Biochemist: The target is the DNA mismatch repair protein MutT from Thermodesulfobacteriota, possibly one domain of it; MutT enzymes are best known for clearing oxidised guanine nucleotides.
Target sequence: MEFHYLARGITYVNGQILLARQRGAINTFLPVGHIRNGESAEAALAREIEEEIGNKVIVKRFIGAVESTWKENELENHEINLVFEFTMPDIDWTTPPCSNENHLEFILAEPTELKKYNLQPYPLVKCIMNWKDNYNCFWGSTINQYT
The starting binder is an antibody Fv, heavy chain (HC) and light chain (LC).
Starting sequences: VH: EVQLVQSGAEVKKPGASVKVSCKASGYTFTSHQIYWVRQAPGQGLEWIGEIYINFNARNFNEKFKSRATLTVDTSTSTAYLELSSLRSEDTAVYYCARENEPHYWGQGTLVTVSS VL: DIQMTQSPSSLSASVGDRVTITCKASQNVDTALAWFQQKPGKAPKGLIYSASSLASGVPSRFSGSGSGTDFTLTISSLQPEDFATYYCQQDLGAADTFGQGTKVEIK

In silico complex, binder last:
């Protein structure tokens, strides 16, 4: 089993949310960074988004976490996603930003489209849609919970 | 305690509209979406749509999208379903529900459409 | 839309029986699946959420399992108050959908 320690970012522009997708894939995800040993989650998020988009990133407050499991080629993966708000003050938001990797694309999505874009992990959709500024941090899980 | 209390039964003619209310109490109204389900006599449950209050965002079953309107009044913690251009097959019990571990349901509102 | 198909559509059982109801989704819904119980003249009541998590106040004789497309609700030892109609619901898709229901009757 592999464990993924991830920072994810939400940014709102005119009521739209920035999503990423590997070209040709069905699923979308929030902008993401793997947190390195000795690196803060905020630093990881800023570093990865700045590398991907080329614009300065300002990480804002922590807003919640979502855990998930998934299988790839019979290999189990377990991830914890620490989710932050962020901004990019120097970017033109009239169109989605271009990725520095030709395998990725960015999408500005209306909140009602998050399900249509298959945002993963899936609890993020309701967590984001029911959360508002300065409310309690959200928690979500895709893991079958026997209790 | 969480409660969803719905408006009373309605009798309507084909072509009319109906507006069902759902008053919520016992929790922060804006922190959960409200969804609507109907059940025709002797039939199963049919999802109509939902409203995310904080974003004022809605999703609909395509079957109802052109005729259903979902609104809220946050000052009274009340959600509304309005269904227009009623037909006899719209005769059903209409439920509001709040999602979250598992769900809380209103008592239901019978809407009868007959000429 | 994601179609949800329950089996069986009805069954007859005795108090003490083990009852199994299945729900099949037309597409992968991960674990975004709930089970509801409905008695005549009453609103539905939530039993299971997230495929396998038991709702507060629901007896431990109820259990849910599955992920992806195939899901099961089990009642380990049927009680008189368990005679009802049971529905599954997915909420991963843009529109939520319910199964057609399974009526559990006294034999």
């Amino acid at each position: 089993m592999e464990f993924h320690y991830l920072a994810r970012g939400i940014t709102y522009v005119n009521g739209q949310i920035l999503l990423a997708r590997q070209r040709g894939a069905i699923n979308t995800f929030l902008p993401v960074g793997h947190i390195r040993n000795g690196e803060s989650a905020e630093a990881a998020l800023a570093r990865e988004i700045e590398e991907e988009i080329g614009n300065k990133v300002i990480v804002k407050r922590f807003i919640g976490a979502v855990e998930s499991t998934w299988k790839e080629n019979e290999l189990e993966n377990h991830e914890i996603n620490l989710v932050f708000e962020f901004t990019m003050p120097d970017i033109d938001w009239t169109t989605p930003p271009c990725s520095n990797e030709n395998h990725l694309e960015f999408i500005l999505a209306e909140p009602t489209e998050l399900k249509k874009y298959n945002l993963q992990p899936y609890p993020l959709v309701k967590c984001i849609m029911n959360w508002k500024d300065n409310y309690n941090c959200f928690w979500g899980s895709t893991i079958n919970q026997y209790t | 305690e969480v409660q969803l209390v719905q408006s009373g039964a309605e009798v309507k003619k084909p072509g009319a509209s109906v507006k069902v209310s759902c008053k919520a109490s016992g929790y922060t109204f804006t922190s959960h979406q409200i969804y609507w389900v109907r059940q025709a006599p002797g039939q199963g449950l049919e999802w109509i749509g939902e409203i995310y209050i904080n974003f004022n965002a809605r999703n609909f079953n395509e079957k109802f999208k052109s005729r259903a309107t979902l609104t809220v009044d946050t000052s009274t913690s009340t959600a509304y379903l309005e269904l227009s251009s009623l037909r006899s097959e719209d005769t059903a019990v209409y439920y509001c529900a709040r999602e979250n571990e598992p769900h809380y349901w209103g008592q239901g509102t019978l809407v009868t459409v007959s000429s | 839309d994601i179609q949800m198909t329950q089996s069986p559509s009805s069954l007859s059982a005795s108090v003490g029986d083990r009852v199994t109801i299945t729900c099949k989704a037309s597409q992968n819904v991960d674990t975004a699946l709930a089970w509801f119980q409905q008695k005549p003249g009453k609103a539905p009541k939530g039993l299971i959420y997230s495929a396998s998590s038991l709702a507060s106040g629901v007896p431990s004789r109820f259990s849910g399992s599955g992920s992806g497309t195939d899901f099961t609700l089990t009642i380990s030892s049927l009680q008189p108050e368990d005679f009802a109609t049971y529905y599954c619901q997915q909420d991963l898709g843009a529109a939520d959908t319910f199964g057609q229901g399974t009526k559990v009757e006294i034999k």
What does the binding site look like?

Structural biologist: Every structure and every binding outcome here is computed; nothing has been measured. Numbering is sequential along each chain. The target offers helical residues Pro111, Lys115, Tyr122, Lys126, Met129 and Asn130, with Tyr12 on a strand and Lys132, Thr142, Asn144 and Gln145 in loops. It is a mixed surface: some greasy patches, several lysines and many polar groups. HC loops H1 and H2 cover the Met129–Asn130 end, while the LC loops surround target Tyr122 and reach Asn144. The starting design is the first baseline.

Biochemist: Take HC p.Ser31Asn in CDR-H1 with HC p.Tyr52Phe in CDR-H2. Does the pair reduce the binder's affinity for the target?

Structural biologist: Yes, the predictions have it falling by a large margin, so the baseline stays. HC Ser31 only grazes target Asn130, while HC Tyr52 packs against target Met129 and Asn130. With both edits, no reliable binding arrangement is predicted. Phe keeps the ring but loses the hydroxyl, which may matter beside polar Asn130, though the pair cannot be separated.

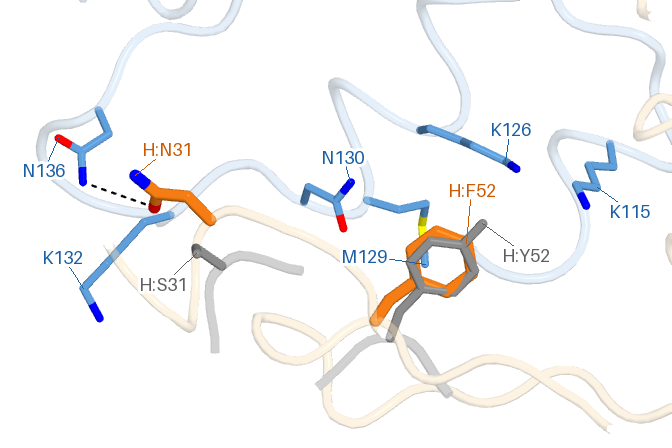
HC p.Tyr52Phe and HC p.Ser31Asn near target Met129, Asn130 and Lys132, with old side chains gray, new ones orange and target residues blue. These views use one predicted model apiece and draw its polar contacts as dashes; only those that persist from model to model count as bonds in the text.

Biochemist: Describe the binding consequence of HC p.Arg58Lys in CDR-H2 with LC p.Ala51Ser in CDR-L2.

Structural biologist: Improvement, as predicted, and this design becomes the baseline. HC Arg58 has no steady target contact, and HC Lys58 comes only marginally near target Thr112. LC residue 51 stays at the fringe of target Asn144 as either Ala or Ser. Those contacts are too slight to explain the gain.

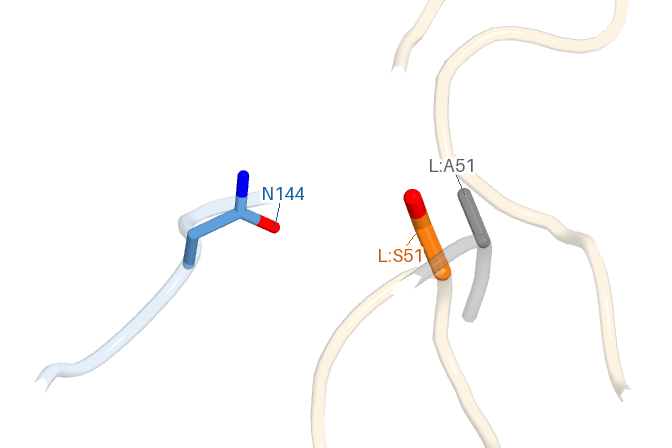
LC p.Ala51Ser beside target Asn144.

Biochemist: Is it true that HC p.His32Lys, HC p.Ala57Ser and LC p.Ser50Phe together would leave binding to the target unaffected?

Structural biologist: No, binding is predicted to drop, and the baseline stands. The edited positions keep much the same contacts: HC residue 32 is marginal to target Asn130, HC residue 57 packs on target Thr112, and LC residue 50 skims target Tyr122, Ser141 and Asn144. What disappears is the packing of LC Thr31 on target Thr142. Bulky LC Phe50 might disturb that loop, but three edits came together and none can be blamed alone.

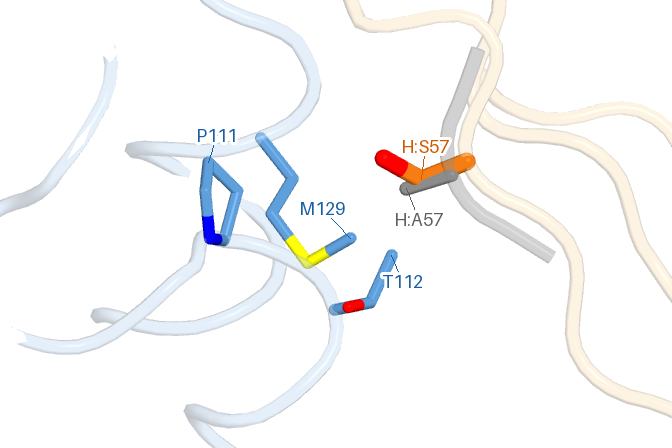
HC p.Ala57Ser near target Pro111, Thr112 and Met129.

Biochemist: Following HC p.Tyr52Met and HC p.Phe55His, both in CDR-H2, how does the binder compare with the baseline?

Structural biologist: It is predicted to bind far worse, so the edits are dropped. In the baseline, HC Tyr52 packs on target Lys126, Met129 and Asn130, and HC Phe55 on target Tyr12, Pro111, Met129 and Lys132. The variant yields no trustworthy interface. Replacing one aromatic ring with a flexible chain and the other with a more polar ring probably weakens this packing, though the shares are unknown.

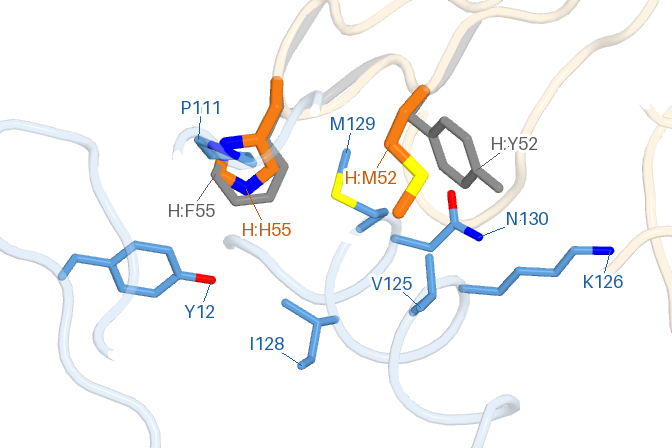
HC p.Phe55His and HC p.Tyr52Met, laid onto the earlier design's pose, near target Tyr12, Pro111, Lys126 and Met129.

Biochemist: Does the design with HC p.Asn54Glu and HC p.Ala57Ser, again in CDR-H2, bind the target less well than the baseline?

Structural biologist: Yes, much less well by prediction, and the baseline is kept. The HC Asn54 side chain hydrogen-bonds to the backbone of target Asn130 and packs on target Lys132, while HC Ala57 packs on target Thr112. None of this can be placed with confidence in the variant. Glu brings a negative charge that might have suited Lys132, but it gives up the neutral amide, which may matter more here.

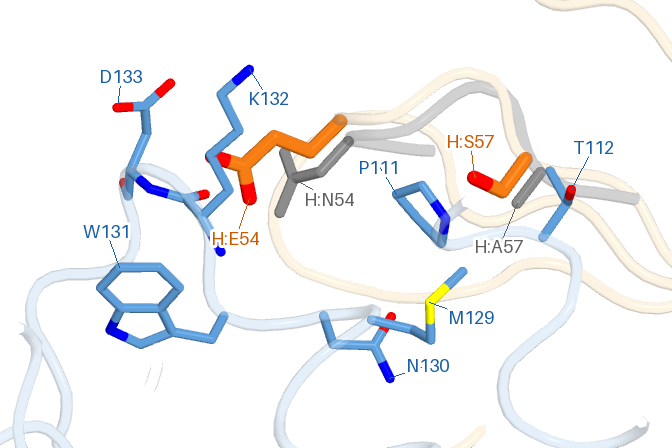
HC p.Asn54Glu and HC p.Ala57Ser, laid onto the earlier design's pose, near target Thr112, Asn130 and Lys132.

Biochemist: Where does LC p.Leu92Tyr, in CDR-L3, land relative to the baseline?

Structural biologist: Above it, in the predictions, and it is carried forward. LC Leu92 packs on target Tyr122. LC Tyr92 keeps that packing and adds a hydrogen bond to target Gln120. As a lone edit it earns the credit: an aromatic side chain with a hydroxyl plausibly serves both neighbours.

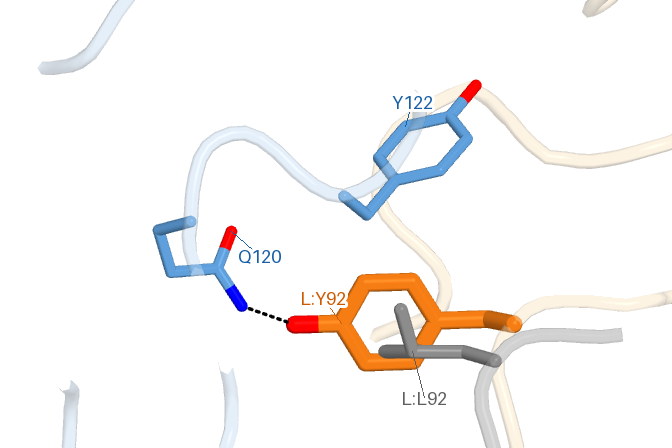
LC p.Leu92Tyr with target Gln120 and Tyr122.

Biochemist: Does HC p.Gln33Tyr in CDR-H1 reduce the binder's affinity for the target?

Structural biologist: Yes, with a large predicted loss, so HC Gln33 stays. It makes two kinds of hydrogen bond to target Asn130, one from its backbone and one from its side chain. HC Tyr33 makes neither and only skirts Asn130, and HC Tyr52 also loses its packing there. The likely reason is that Tyr lacks the amide that pairs well with another amide.

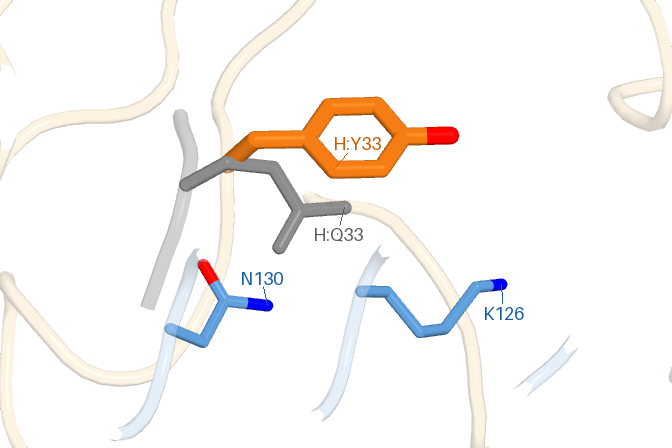
HC p.Gln33Tyr near target Lys126 and Asn130.

Biochemist: Describe the binding consequence of LC p.Asp30Arg with LC p.Thr31Val, neighbours in CDR-L1.

Structural biologist: Decline, and a steep one by prediction; the baseline holds. LC Asp30 packs on target Tyr122 and Thr142. LC Thr31 hydrogen-bonds to Tyr122 through both backbone and side chain, bonds through its side chain to the backbone of Thr142, and packs on Thr142. The variant gives no dependable pose. Val has no hydroxyl to replace those side-chain bonds, but Arg also reverses a charge, so the blame is shared.

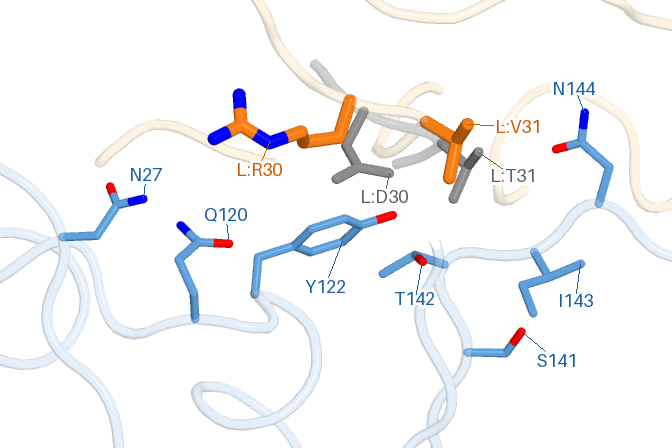
LC p.Thr31Val and LC p.Asp30Arg near target Tyr122, Ser141 and Thr142.

Biochemist: Is it true that HC p.Ser31Asn, HC p.Glu101Gln in CDR-H3 and LC p.Ser53Thr in CDR-L2 would together leave binding unaffected?

Structural biologist: No, binding is predicted to rise, and all three edits enter the baseline. HC Ser31 packs on target Tyr135; HC Asn31 instead packs on and hydrogen-bonds to target Asn134. HC Asn54 gains a bond to the backbone of target Lys132, and HC Phe55 packs on target Trp131 and Lys132. On the debit side, LC residue 53 loses its hydrogen bond to target Gln145 and LC Ser52 its bond to target Asn144. HC residue 101 has no steady contact either way. The amide of Asn31 is a plausible contributor, not a proven one.

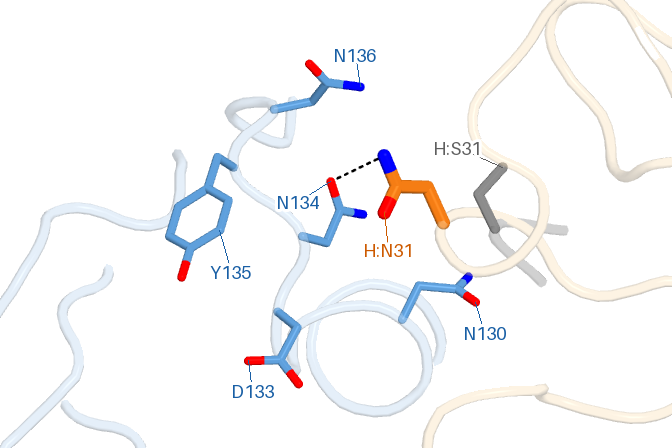
HC p.Ser31Asn near target Asn130, Asn134 and Tyr135.

Biochemist: Following LC p.Ser52Pro in CDR-L2 and LC p.Ala94Met in CDR-L3, how does the binder compare with the baseline?

Structural biologist: It is predicted to bind worse, and neither edit is kept. LC Ser52 packs on target Asn144, and its side chain bonds to the backbone of target Gln145. LC Pro52 packs on both residues but, having no hydroxyl, loses the hydrogen bond. LC Met94 gains packing on target Lys115 and Lys116, and LC Asp91 on Lys126. That extra contact evidently does not compensate in the prediction.

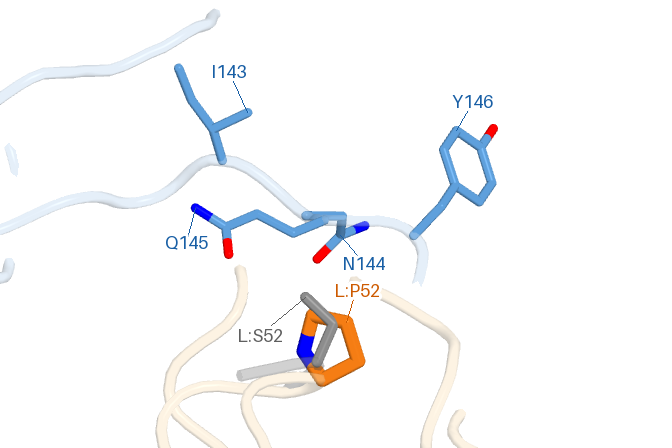
LC p.Ser52Pro near target Asn144 and Gln145.

Biochemist: Does LC p.Asp30Arg, now alone, bind the target less well than the baseline?

Structural biologist: Yes, far less well by prediction, so LC Asp30 remains. Both Asp and Arg pack on target Tyr122. Elsewhere, LC Asp91 gains packing on target Lys126 and HC Phe55 loses target Trp131. These changes look too small for so large a fall. The reversed charge may be unwelcome, but the contacts do not show why.

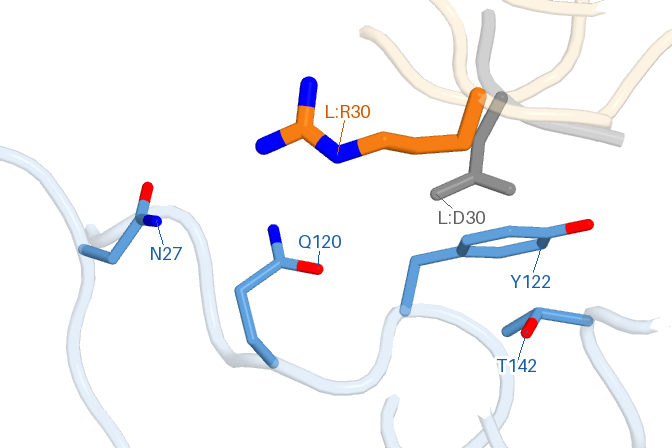
LC p.Asp30Arg near target Gln120, Tyr122 and Thr142.

Biochemist: Where does LC p.Tyr92Leu land relative to the baseline?

Structural biologist: Below it, as predicted, so LC Tyr92 stays. In this baseline it hydrogen-bonds to target Asn118 and Gln120 and packs on Tyr122; Leu keeps only the packing. Other LC contacts appear: Ser52 bonds to target Asn144, and Asp91 packs on target Lys126 while Asp96 forms a salt bridge with it. They do not make up the difference, which suggests the polar reach of Tyr matters.

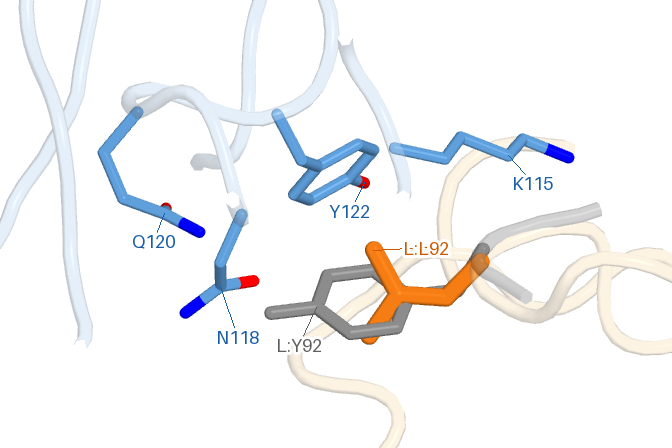
LC p.Tyr92Leu near target Asn118, Gln120 and Tyr122.

Biochemist: Does LC p.Leu54Val in CDR-L2 reduce the binder's affinity for the target?

Structural biologist: No, it is predicted to leave it about the same, and the baseline is unchanged. Neither side chain has a steady target contact, and both are greasy, so a neutral result is unsurprising.

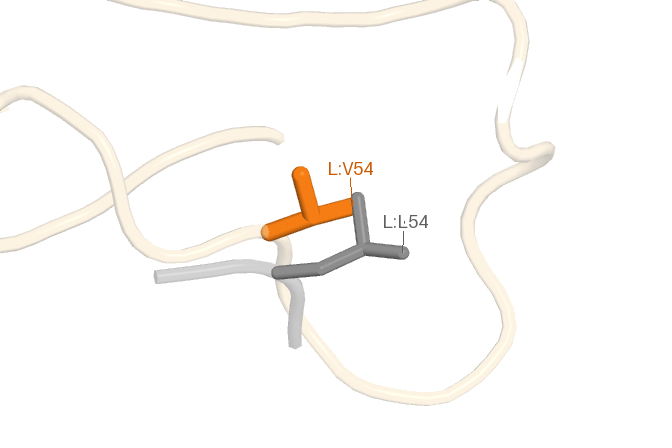
LC p.Leu54Val, with no target residue close enough to be drawn.

Biochemist: Describe the binding consequence of HC p.His32Gln with HC p.Tyr52Met.

Structural biologist: Decline, again large in the predictions, and the baseline stays. HC His32 is peripheral to target Asn130, whereas HC Tyr52 packs on target Met129 and Asn130. The variant has no convincing pose. Losing the aromatic ring is the likelier cause, but His32Gln came with it.

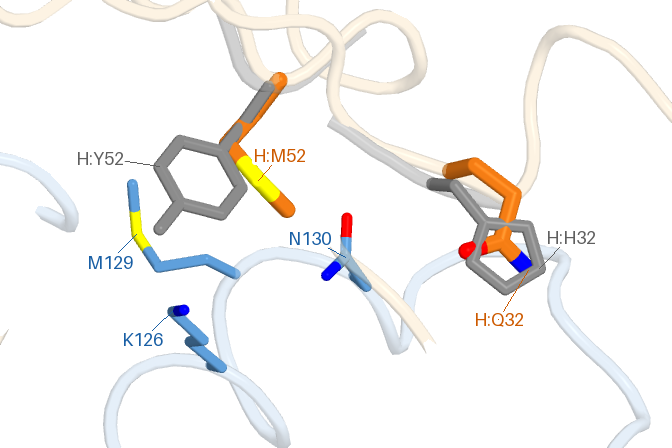
HC p.Tyr52Met and HC p.His32Gln, laid onto the earlier design's pose, near target Lys126, Met129 and Asn130.

Biochemist: Is it true that HC p.Tyr52Phe, LC p.Thr31Ser and LC p.Thr53Ile together would leave binding unaffected?

Structural biologist: No, binding is predicted to drop sharply, so none is adopted. HC Phe52 packs on target Lys126 and Met129 but no longer on Asn130. LC Ser31 keeps its backbone bond to target Tyr122 and its side-chain bond to the backbone of Thr142, but loses the side-chain bond to Tyr122 and the packing on Thr142. LC residue 53 stays marginal to target Gln145. LC Asp91 also loses its backbone bond to target Lys115, and a new salt bridge from HC Glu50 to Lys115 does not rescue the design. The losses are spread too widely to single out one edit.

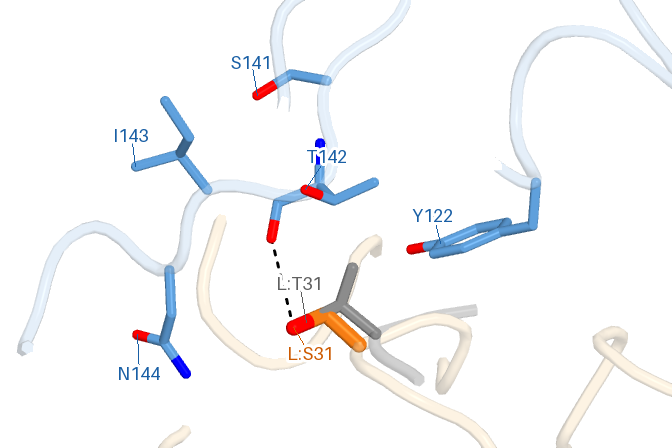
LC p.Thr31Ser near target Tyr122, Ser141 and Thr142.

Biochemist: Following LC p.Ala32Ile in CDR-L1, how does the binder compare with the baseline?

Structural biologist: It is predicted to bind far worse, and LC Ala32 is retained. Ala32 packs on target Tyr122 and hydrogen-bonds to it through its backbone. With Ile, no reliable pose emerges. The bulkier side chain probably does not fit so close to Tyr122.

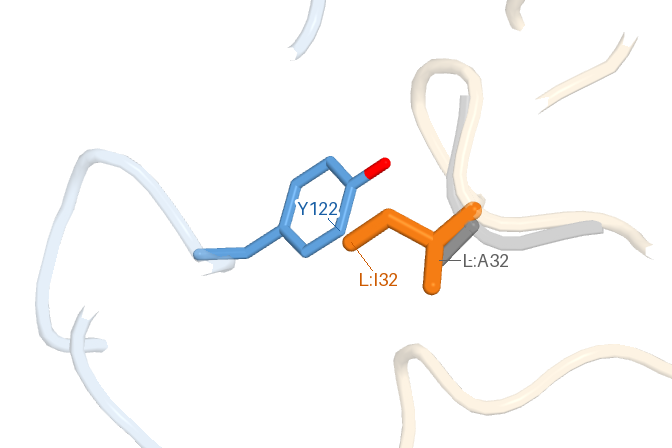
LC p.Ala32Ile, laid onto the earlier design's pose, beside target Tyr122.

Biochemist: Does the design with LC p.Asp30Thr, LC p.Ser50Asp and LC p.Ser52Thr bind the target less well than the baseline?

Structural biologist: Yes, far less well by prediction, and the baseline survives. LC Thr30 merely brushes target Gln120 and Tyr122. LC Asp50 gains a hydrogen bond to Tyr122, while LC Thr52 bonds to target Asn144 but gives up the backbone of Gln145. Across the interface, HC Asn31 loses its bond to target Asn134 and HC Phe55 its packing on Trp131. The new bonds do not offset the damage, and the three edits cannot be untangled.

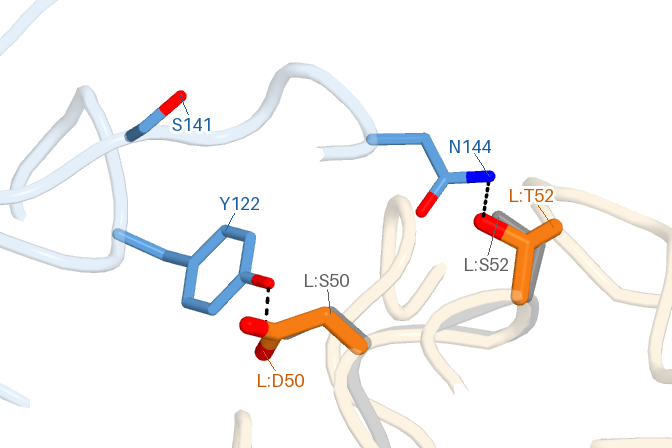
LC p.Ser52Thr and LC p.Ser50Asp, with the old binder laid onto the new pose, near target Tyr122, Ser141 and Asn144.

Biochemist: Which design stands as the overall best?

Structural biologist: The baseline carrying HC p.Ser31Asn, p.Arg58Lys and p.Glu101Gln with LC p.Ala51Ser, p.Ser53Thr and p.Leu92Tyr. It is predicted to bind far better than the starting design, with a confidently modelled interface.
Final sequences: VH: EVQLVQSGAEVKKPGASVKVSCKASGYTFTNHQIYWVRQAPGQGLEWIGEIYINFNAKNFNEKFKSRATLTVDTSTSTAYLELSSLRSEDTAVYYCARENQPHYWGQGTLVTVSS VL: DIQMTQSPSSLSASVGDRVTITCKASQNVDTALAWFQQKPGKAPKGLIYSSSTLASGVPSRFSGSGSGTDFTLTISSLQPEDFATYYCQQDYGAADTFGQGTKVEIK

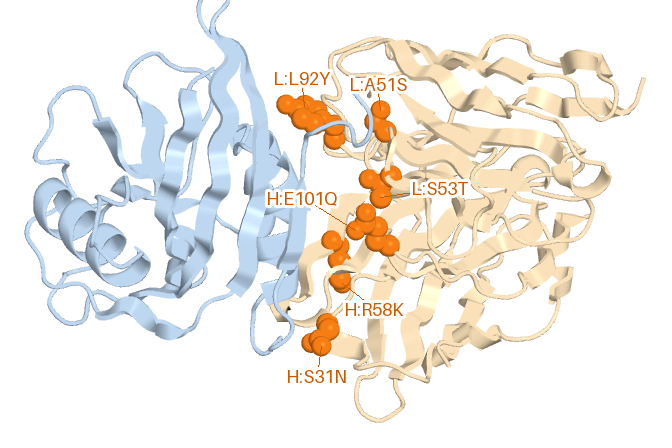
The whole final complex, with the target pale blue, the binder pale orange and the side chains that differ from the start as orange spheres.

Biochemist: So what does this target want from a binder?

Structural biologist: The predictions favor a polar, amide-rich HC edge with aromatic packing behind it. HC Gln33 is the clearest case, matched to target Asn130. HC Asn54 and Asn31 appear to suit the target's Asn130–Asn134 stretch, though both were tested only alongside other edits. HC Tyr52 and Phe55 favor aromatic side chains over target Met129; at position 52 even Phe does poorly, always in company, so the hydroxyl may count.

On the LC, target Tyr122 is the hub. Position 92 favors Tyr, which packs and hydrogen-bonds; Leu only packs. Position 32 favors small Ala, position 31 a Thr with its hydroxyl, and position 30 Asp, for reasons the contacts leave open. Ser at position 52 looks useful for reaching target Gln145. LC Asp91, never varied, pairs with target Lys126 and is sensibly left alone.

What to avoid, then, is bulk against Tyr122, a positive charge at LC position 30, and trading hydrogen-bonding side chains for merely greasy ones. New contacts alone are a poor guide: several designs gain a salt bridge or extra packing and are still predicted to bind worse.